# Mutating a nanobody against dTDP-4-dehydrorhamnose 3,5-epimerase

The target was a bacterial dTDP-4-dehydrorhamnose 3,5-epimerase.

Target sequence: MIHYQADPDLAGVYLIEPDCYGDARGYFAETYRTADFAATVAPRPWVQENESSSVRGVLRGLHLQRGEASQAKLVRCVVGEIIDLIVDLRRDSDTYGQWRSYHLSEQNHRQLYIPREFAHGFLVLSEQAKFLYKVDNGYAPESELCIRYDDPQLAIPWESWGISSEELILSDKDLRGISLADYTASRF

Starting nanobody, numbered sequentially along the chain like the target: DVQLVESGGGLVQPGGSLRLSCAYSGSTYGIGLMDWYRQAPGKERELVAGININPLLPADSTNYADSVKGRFTISRDSAKNTVYLQMNSLKPEDTAVYYCNAEQDRQEFEIHYWGQGTQVTVSS

Folding the sequences together gives this model.
């Protein structure tokens, strides 16, 4: 059975927890069922699935694709543990500019459903993490933006999760993201 | 593959100016960051200036090393697929091979491409 919990504040966000059955040989979990997901969360025709592997201290994000290329995501951590972080960038949302974090791990089997028009990122806490996700729209780099991880309005407390600012490892693109203020002022 | 071709280097006296050009071609879909690096003899390659060429961003999405702020200006001409480095008030310590770098985004991964470099020599 798969358990779906709507986020109490960010409309359309779901924390998803499959039951995990184990014995001496290992474990089994049904991690996705199209009909249940469509009925409970949203009817999403997933078109691409990606996997990445990252080392401790890697921070990827905060990414979104704009316009017709916007993406909903279903994300999970299949090896290790991460803090998954989302920012509501839906311009008509009552929760615009708010962020939430979720602990996703190999051990808790949690998944996060992220509606379109959220910025997304994650921080790796374990020595290695493998991150797996589905998207409902293909990669469109000309539509992709990065919101700066250390944006002063967001004030995300990355160090509170045990990785100091000096230990963080970001790509050059992610280090040169835009501010939330610039995103808000834009007409993207 | 992405090809980068630098030009505009040369010999110049202290206080002089040069404009470097970096033309990019080939499979350029997904290029977002274009940077200038330099490497002086016996030194590590260092970032000089960068520009984000993402079409959603304004043309002034730029950054500079402290040593060149106020003297160097990075810019782009999207119609010509070219990035420029205008170097003013040149000093002997600016002597280096200048390299263009392009970062091509592959979602959660990036590929870096390098030009062959162009020599800049500032000598009295």
């Amino acid at each position: 059975m798969i358990h779906y919990q709507a986020d109490p504040d960010l409309a359309g966000v779901y924390l998803i927890e499959p039951d995990c059955y184990g014995d001496a040989r290992g474990y089994f979990a049904e991690t996705y069922r199209t009909a249940d997901f469509a009925a409970t969360v949203a009817p999403r025709p997933w078109v691409q699935e990606n996997e990445s592997s990252s080392v401790r201290g890697v921070l990827r994000g905060l990414h979104l694709q704009r316009g017709e290329a916007s993406q909903a995501k279903l994300v999970r951590c299949v090896v290790g543990e991460i803090i998954d972080l989302i920012v509501d960038l839906r311009r008509d949302s009552d929760t615009y500019g708010q962020w939430r974090s979720y602990h996703l791990s190999e051990q808790n089997h949690r998944q996060l459903y992220i509606p379109r028009e959220f910025a997304h990122g994650f921080l790796v806490l374990s020595e290695q993490a493998k991150f797996l996700y589905k998207v409902d729209n293909g990669y469109a780099p000309e539509s992709e933006l990065c919101i700066r991880y250390d944006d002063p309005q967001l004030a995300i407390p990355w160090e509170s999760w045990g990785i100091s600012s000096e230990e963080l490892i970001l790509s050059d693109k992610d280090l040169r993201g835009i501010s939330l203020a610039d995103y808000t002022a834009s007409r993207f | 593959d992405v090809q980068l071709v630098e030009s505009g280097g040369g010999l110049v006296q202290p206080g002089g100016s040069l404009r470097l050009s970096c033309a990019y071609s080939g499979s350029t879909y997904g290029i977002g960051l274009m940077d200038w690096y330099r490497q002086a003899p016996g030194k590590e390659r260092e970032l000089v200036a960068g520009i984000n060429i993402n079409p959603l961003l304004p043309a002034d999405s730029t950054n500079y090393a402290d040593s060149v702020k106020g003297r160097f200006t990075i810019s782009r001409d999207s119609a010509k697929n070219t990035v420029y480095l205008q170097m003013n008030s040149l000093k002997p310590e600016d002597t280096a091979v200048y390299y263009c770098n392009a970062e091509q985004d592959r979602q959660e991964f990036e590929i870096h491409y390098w030009g062959q470099g162009t020599q800049v020599t500032v000598s009295s």

All structures and outcomes here were computed predictions, and none was measured in an experiment.

## The CDR2 flank and the CDR1–CDR3 face

Adopting N52R was predicted to leave the target held more weakly than by the starting nanobody, which served as the first reference. Asn52, in CDR2, only grazed target Arg176, whereas arginine hydrogen-bonded to that residue's backbone. Binder Leu57 gained packing on target Phe188, but binder Leu33 left target Lys173 and binder Asp105 lost its hydrogen bonds to target Tyr139. The longer side chain may have cost more elsewhere than it earned locally.

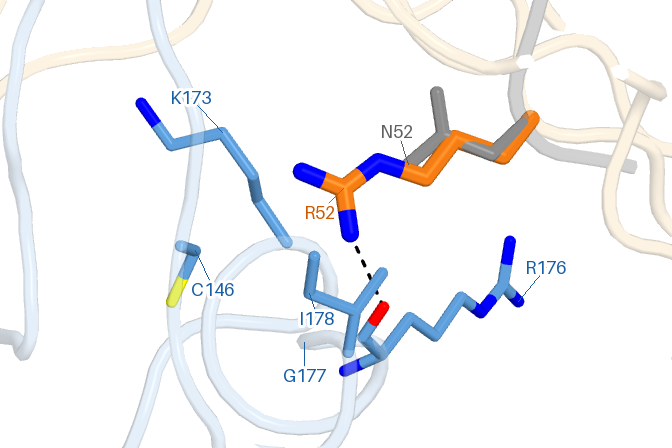
N52R near target Lys173, Arg176 and Ile178, with the old side chain in gray, the new one in orange and target residues in blue. In every panel, a dashed line is a polar contact in that particular model; some don't hold up in repeat predictions, and the text doesn't count them.

The story with E108S was that it bound far worse in the model. Glu108, in CDR3, had packed against target Arg60 and Tyr133, with its backbone hydrogen-bonded to Arg60. The serine design could not be placed reliably on the target. Serine can offer the same backbone bond, so glutamate's reach or charge probably mattered.

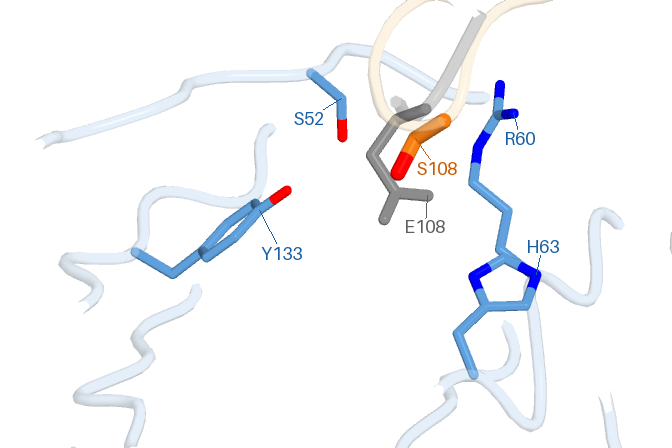
E108S with target Ser52, Arg60, His63 and Tyr133.

What L33T did to predicted binding was weaken it sharply. Leu33, in CDR1, had rested against target Asp172, Lys173 and Arg176, and with threonine no dependable binding geometry emerged. Long charged side chains have greasy stems, which leucine likely covered better than a short, polar residue could.

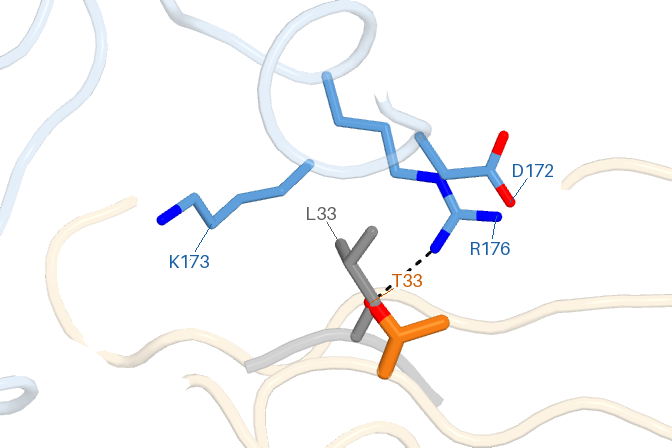
L33T with target Asp172, Lys173 and Arg176.

Incorporating Q107F greatly reduced the expected affinity. Gln107, in CDR3, had hydrogen-bonded to target Asn50, while lying against target Tyr139 and bonding to it through the backbone. The phenylalanine complex was too uncertain to interpret, but a bulky ring with no polar atoms plausibly fitted badly where an amide had found a partner.

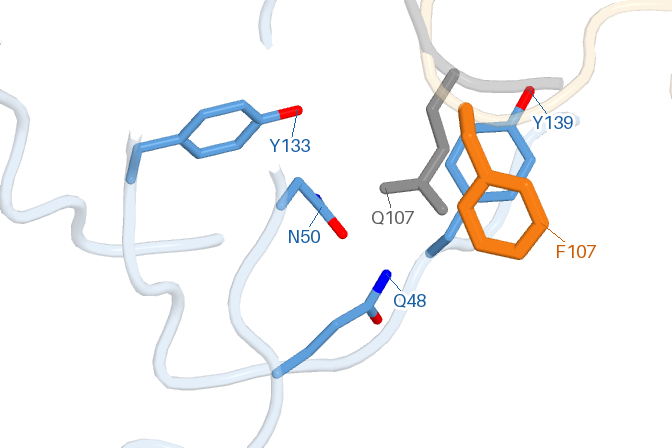
Q107F with target Gln48, Asn50, Tyr133 and Tyr139.

With E108T adopted, the modelled hold on the target was far weaker. Like serine, threonine gave no trustworthy arrangement in place of glutamate's contacts with target Arg60 and Tyr133. Both replacements were short and neutral, so length and charge could not be told apart as causes.

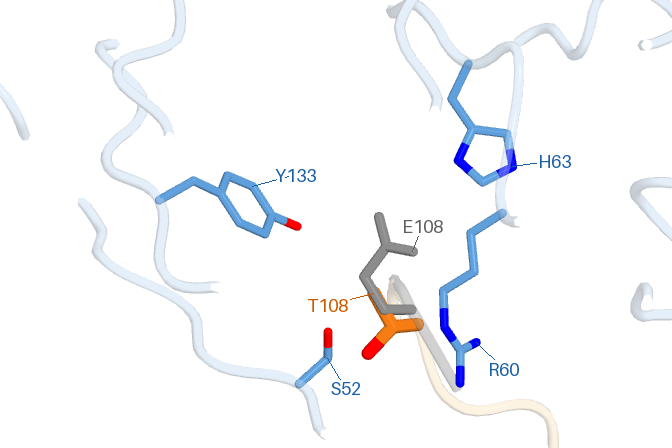
E108T with target Ser52, Arg60, His63 and Tyr133.

As for the E110V variant, it was predicted to bind far worse. Glu110, in CDR3, had only brushed target Ser171, yet valine left the model without a convincing complex. So faint a contact did not explain the loss. The starting nanobody remained the reference.

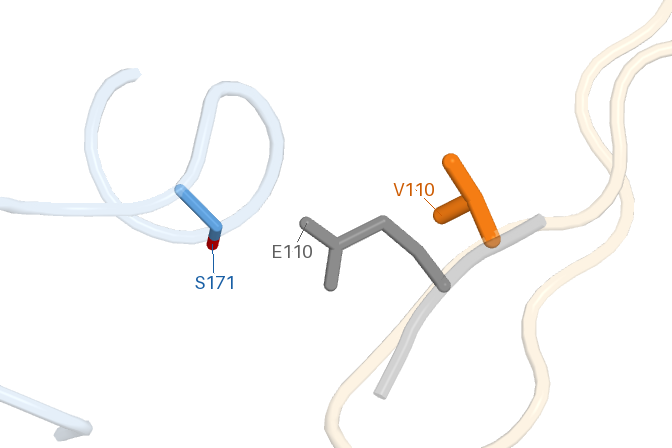
E110V beside target Ser171.

## CDR1 and CDR2 around target Pro141 to Leu145

The effect of L56A on computed binding was to strengthen it. Leu56, in CDR2, had packed on target Ser143, Leu145 and Phe188. Alanine gave up Phe188 but kept the other two, and its backbone formed hydrogen bonds with target Arg66 and the backbone of target Glu142. Binder Pro58 also met target Ser186, and binder Glu108 gained a salt bridge to target Arg60. Trimming the side chain apparently let the main chain settle closer. This design became the reference.

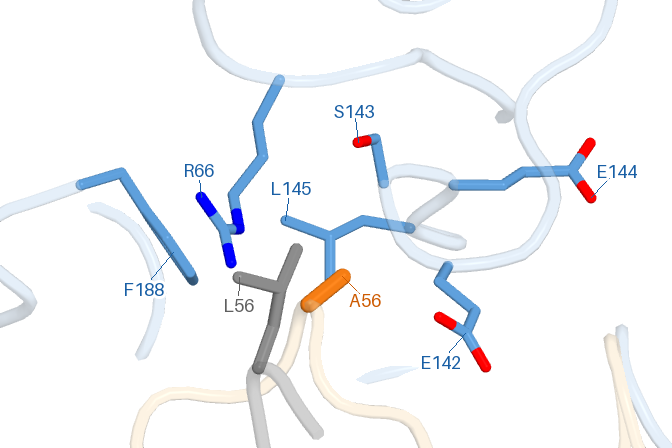
L56A with target Arg66, Glu142, Ser143, Leu145 and Phe188.

Introducing G30I lowered the predicted affinity. Gly30, in CDR1, had hardly reached target Pro141 and Glu142. Isoleucine packed on both, but neighboring binder Tyr29 lost its own packing on the same pair. The mutation thus seemed to trade one contact for another, and a new hydrogen bond from binder Glu108 to target His63 did not compensate.

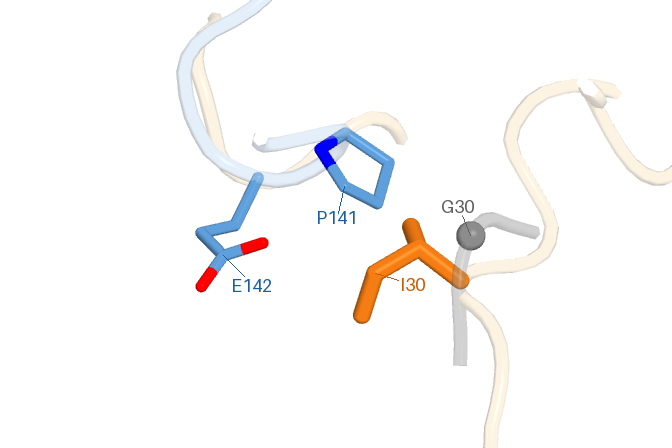
G30I with target Pro141 and Glu142.

Once P55H was made, the target was expected to be held more weakly. Pro55, in CDR2, had leaned on target Glu142. Histidine kept that packing and added a hydrogen bond, while binder Asn63 in the framework bonded to target Arg176. These gains did not account for the decline; perhaps proline's rigidity had helped shape the loop.

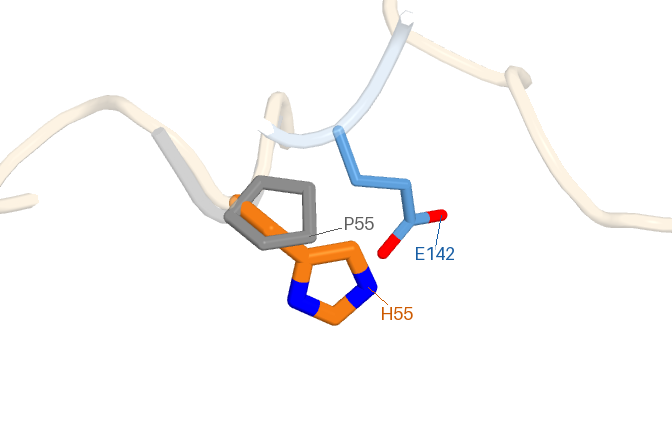
P55H beside target Glu142.

The upshot for N54R was better predicted binding. Asn54, in CDR2, had hydrogen-bonded to the backbone of target Glu144, whereas arginine packed on target Lys173. Hydrogen bonds appeared from binder Tyr29 to target Glu142, from binder Asn52 to the target's Arg176 backbone, and from the binder's Gln107 backbone to target Lys173. Binder Asp105 lost its backbone bond to target Tyr139 and its packing on Lys173. Since arginine and lysine share a positive charge, the benefit more likely came from this wider rearrangement. The L56A+N54R design became the reference.

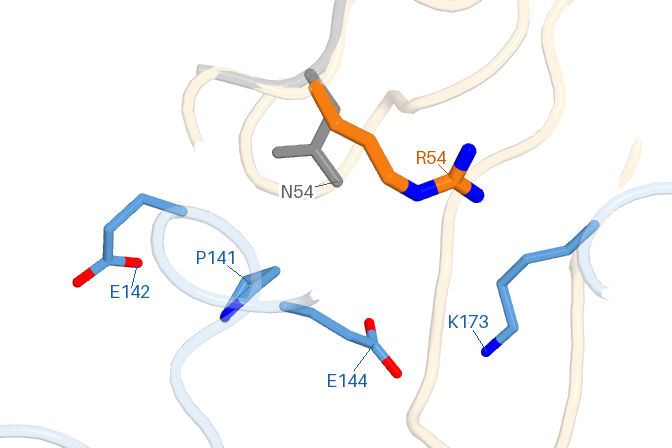
N54R with target Pro141, Glu142, Glu144 and Lys173.

What A56S did in the model was weaken binding. Serine still packed on target Ser143 and Leu145, and it hydrogen-bonded to the backbone of target Glu144. However, it lacked alanine's packing on target Arg66 and the backbone bonds to Arg66 and Glu142. As with leucine, anything beyond a methyl group seemed to disturb that close fit.

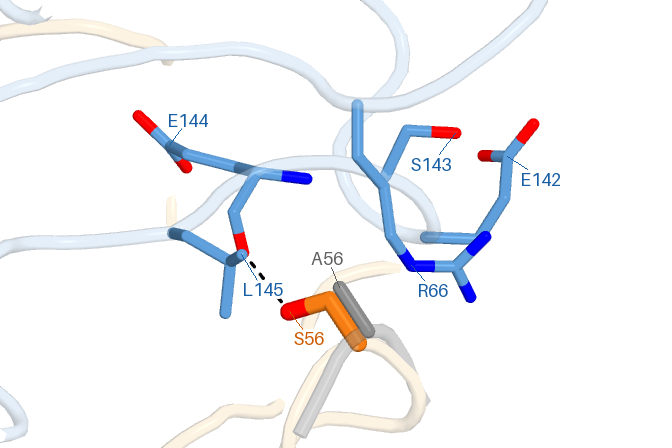
A56S with target Arg66, Glu142, Ser143, Glu144 and Leu145.

Incorporating G30L reduced the computed affinity. Leucine turned glycine's glancing approach to target Pro141 into real packing, and binder Asp105 gained a salt bridge to target Lys173, but binder Gln107 lost its hydrogen bond to target Asn50. Both hydrophobic replacements had now added local contact while losing some elsewhere, suggesting that CDR1 needed glycine's small size or flexibility.

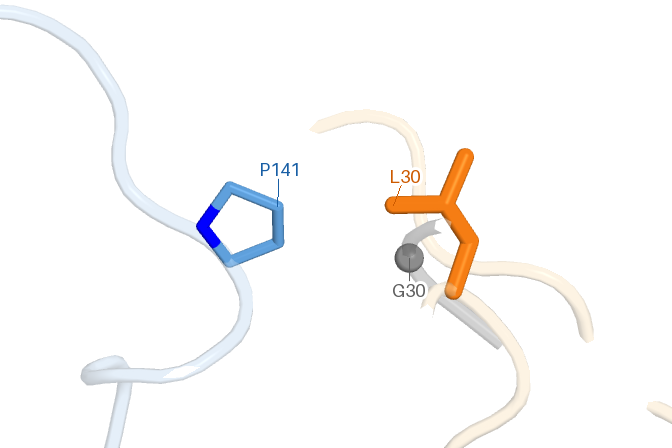
G30L beside target Pro141.

## Around target Asp172, Arg176 and Tyr139

With D35E in place, the predicted grip on the target was much weaker. Asp35, in CDR1, had formed a salt bridge with target Arg176. Glutamate preserved it but brought its negative charge close to target Asp172, and binder Leu33 lost its packing on that residue. One extra methylene probably introduced repulsion and crowding, so even a conservative mutation could be costly.

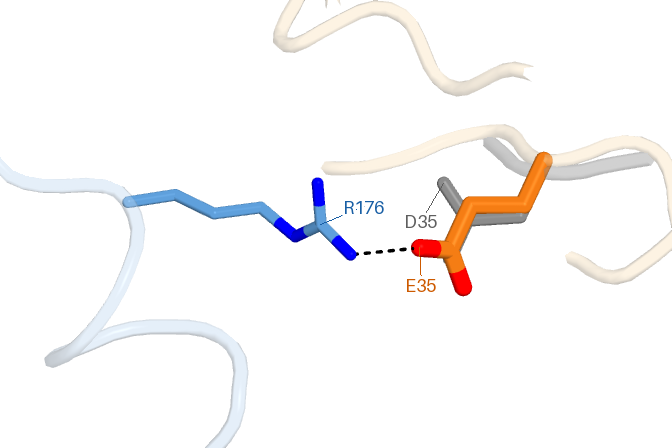
D35E beside target Arg176.

The H112K variant, for its part, was modelled to bind better. His112, in CDR3, had scarcely contacted target Asp172, whereas lysine formed a salt bridge with it, and no other contacts changed. A long, positive side chain suited this acidic residue, and may also have offset the nearby negative charge of binder Glu103. H112K was carried forward into the reference.

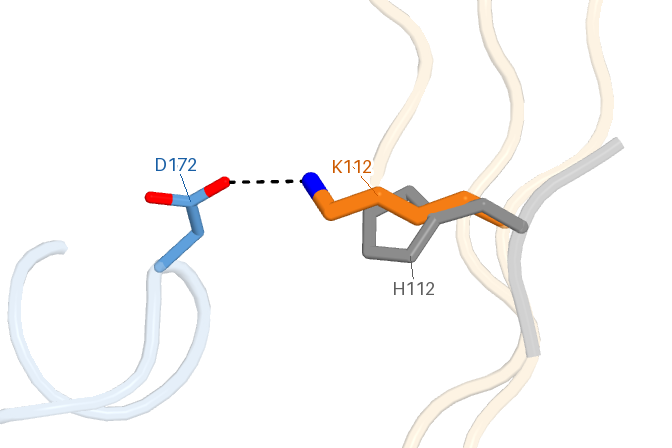
H112K beside target Asp172.

What N52T did to expected binding was strengthen it. Threonine gave up Asn52's hydrogen bond to the backbone of target Arg176 and made only marginal contact there. Binder Arg54 took over that bond and moved its packing from target Lys173 to Ile178. Binder Asp105 returned to Lys173, while binder Pro58 left target Ile178 and Ser186. Considered alongside N52R, this suggested that position 52 served best when compact, here leaving room for Arg54. N52T joined the reference.

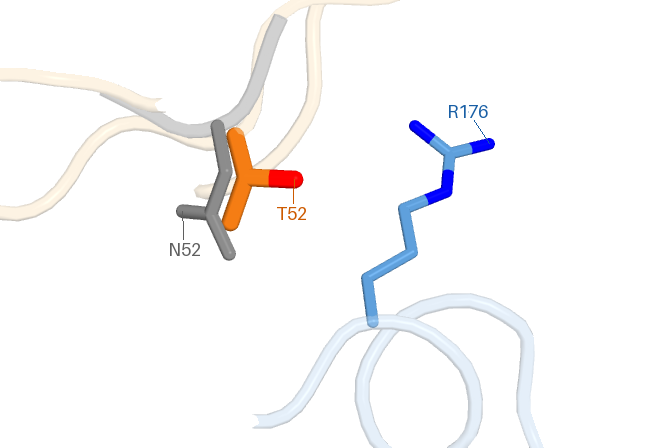
N52T beside target Arg176.

Introducing R106Y left the predicted affinity about the same. Arg106, in CDR3, had only skimmed target Tyr139, whereas tyrosine packed against it. Binder Glu108 gained a hydrogen bond to target His63, and binder Asp105 no longer sat near the like charge of target Glu144. These changes looked favorable but brought no clear benefit, so the reference kept Arg106.

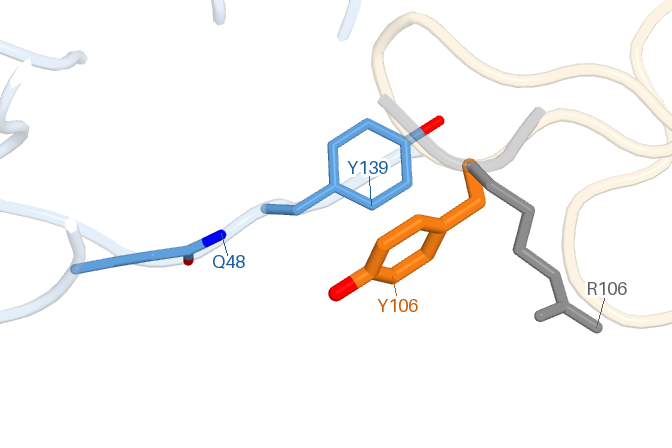
R106Y with target Gln48 and Tyr139.

## The interface as a whole

The best design combined N52T+N54R+L56A+H112K. It was predicted to bind far better than the starting nanobody, and its interface was modelled with confidence.

Final nanobody: DVQLVESGGGLVQPGGSLRLSCAYSGSTYGIGLMDWYRQAPGKERELVAGITIRPALPADSTNYADSVKGRFTISRDSAKNTVYLQMNSLKPEDTAVYYCNAEQDRQEFEIKYWGQGTQVTVSS

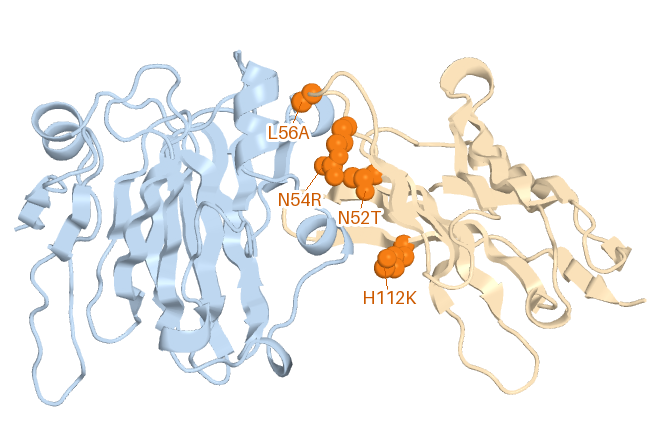
The final complex, with the target in pale blue, the binder in pale orange and side chains that differ from the start as orange spheres.

Around target Asp172 and Arg176, the predictions favored carefully placed charges on the binder: a short acid at 35 to pair with Arg176, lysine at 112 to pair with Asp172, and hydrophobic Leu33 lying across both. Compact Thr52 and long Arg54 worked together, with the arginine reaching the target's Arg176 backbone and Ile178.

Along target Pro141 to Leu145, they favored a close fit. Binder Ala56 allowed backbone bonds to target Arg66 and Glu142, flanked by binder Pro55 on Glu142 and Leu57 on Leu145 and Ile178. Binder Tyr29 packed on target Pro141 and bonded to Glu142, with glycine preferred next to it.

In CDR3, they favored retaining long polar side chains. Binder Gln107 bonded to target Gln48 and Asn50 and packed on Tyr139, while binder Glu108 engaged target Arg60 and Tyr133. Binder Glu110 was also worth keeping despite its minimal contact, whereas position 106 accepted arginine or tyrosine.

The predictions argued against bulk at binder positions 30, 52 and 56, serine at 56, histidine at 55, a longer acid at 35, phenylalanine at 107, and shortening 33, 108 or 110. An added contact was a poor guide by itself, because several designs that gained one were still predicted to bind more weakly.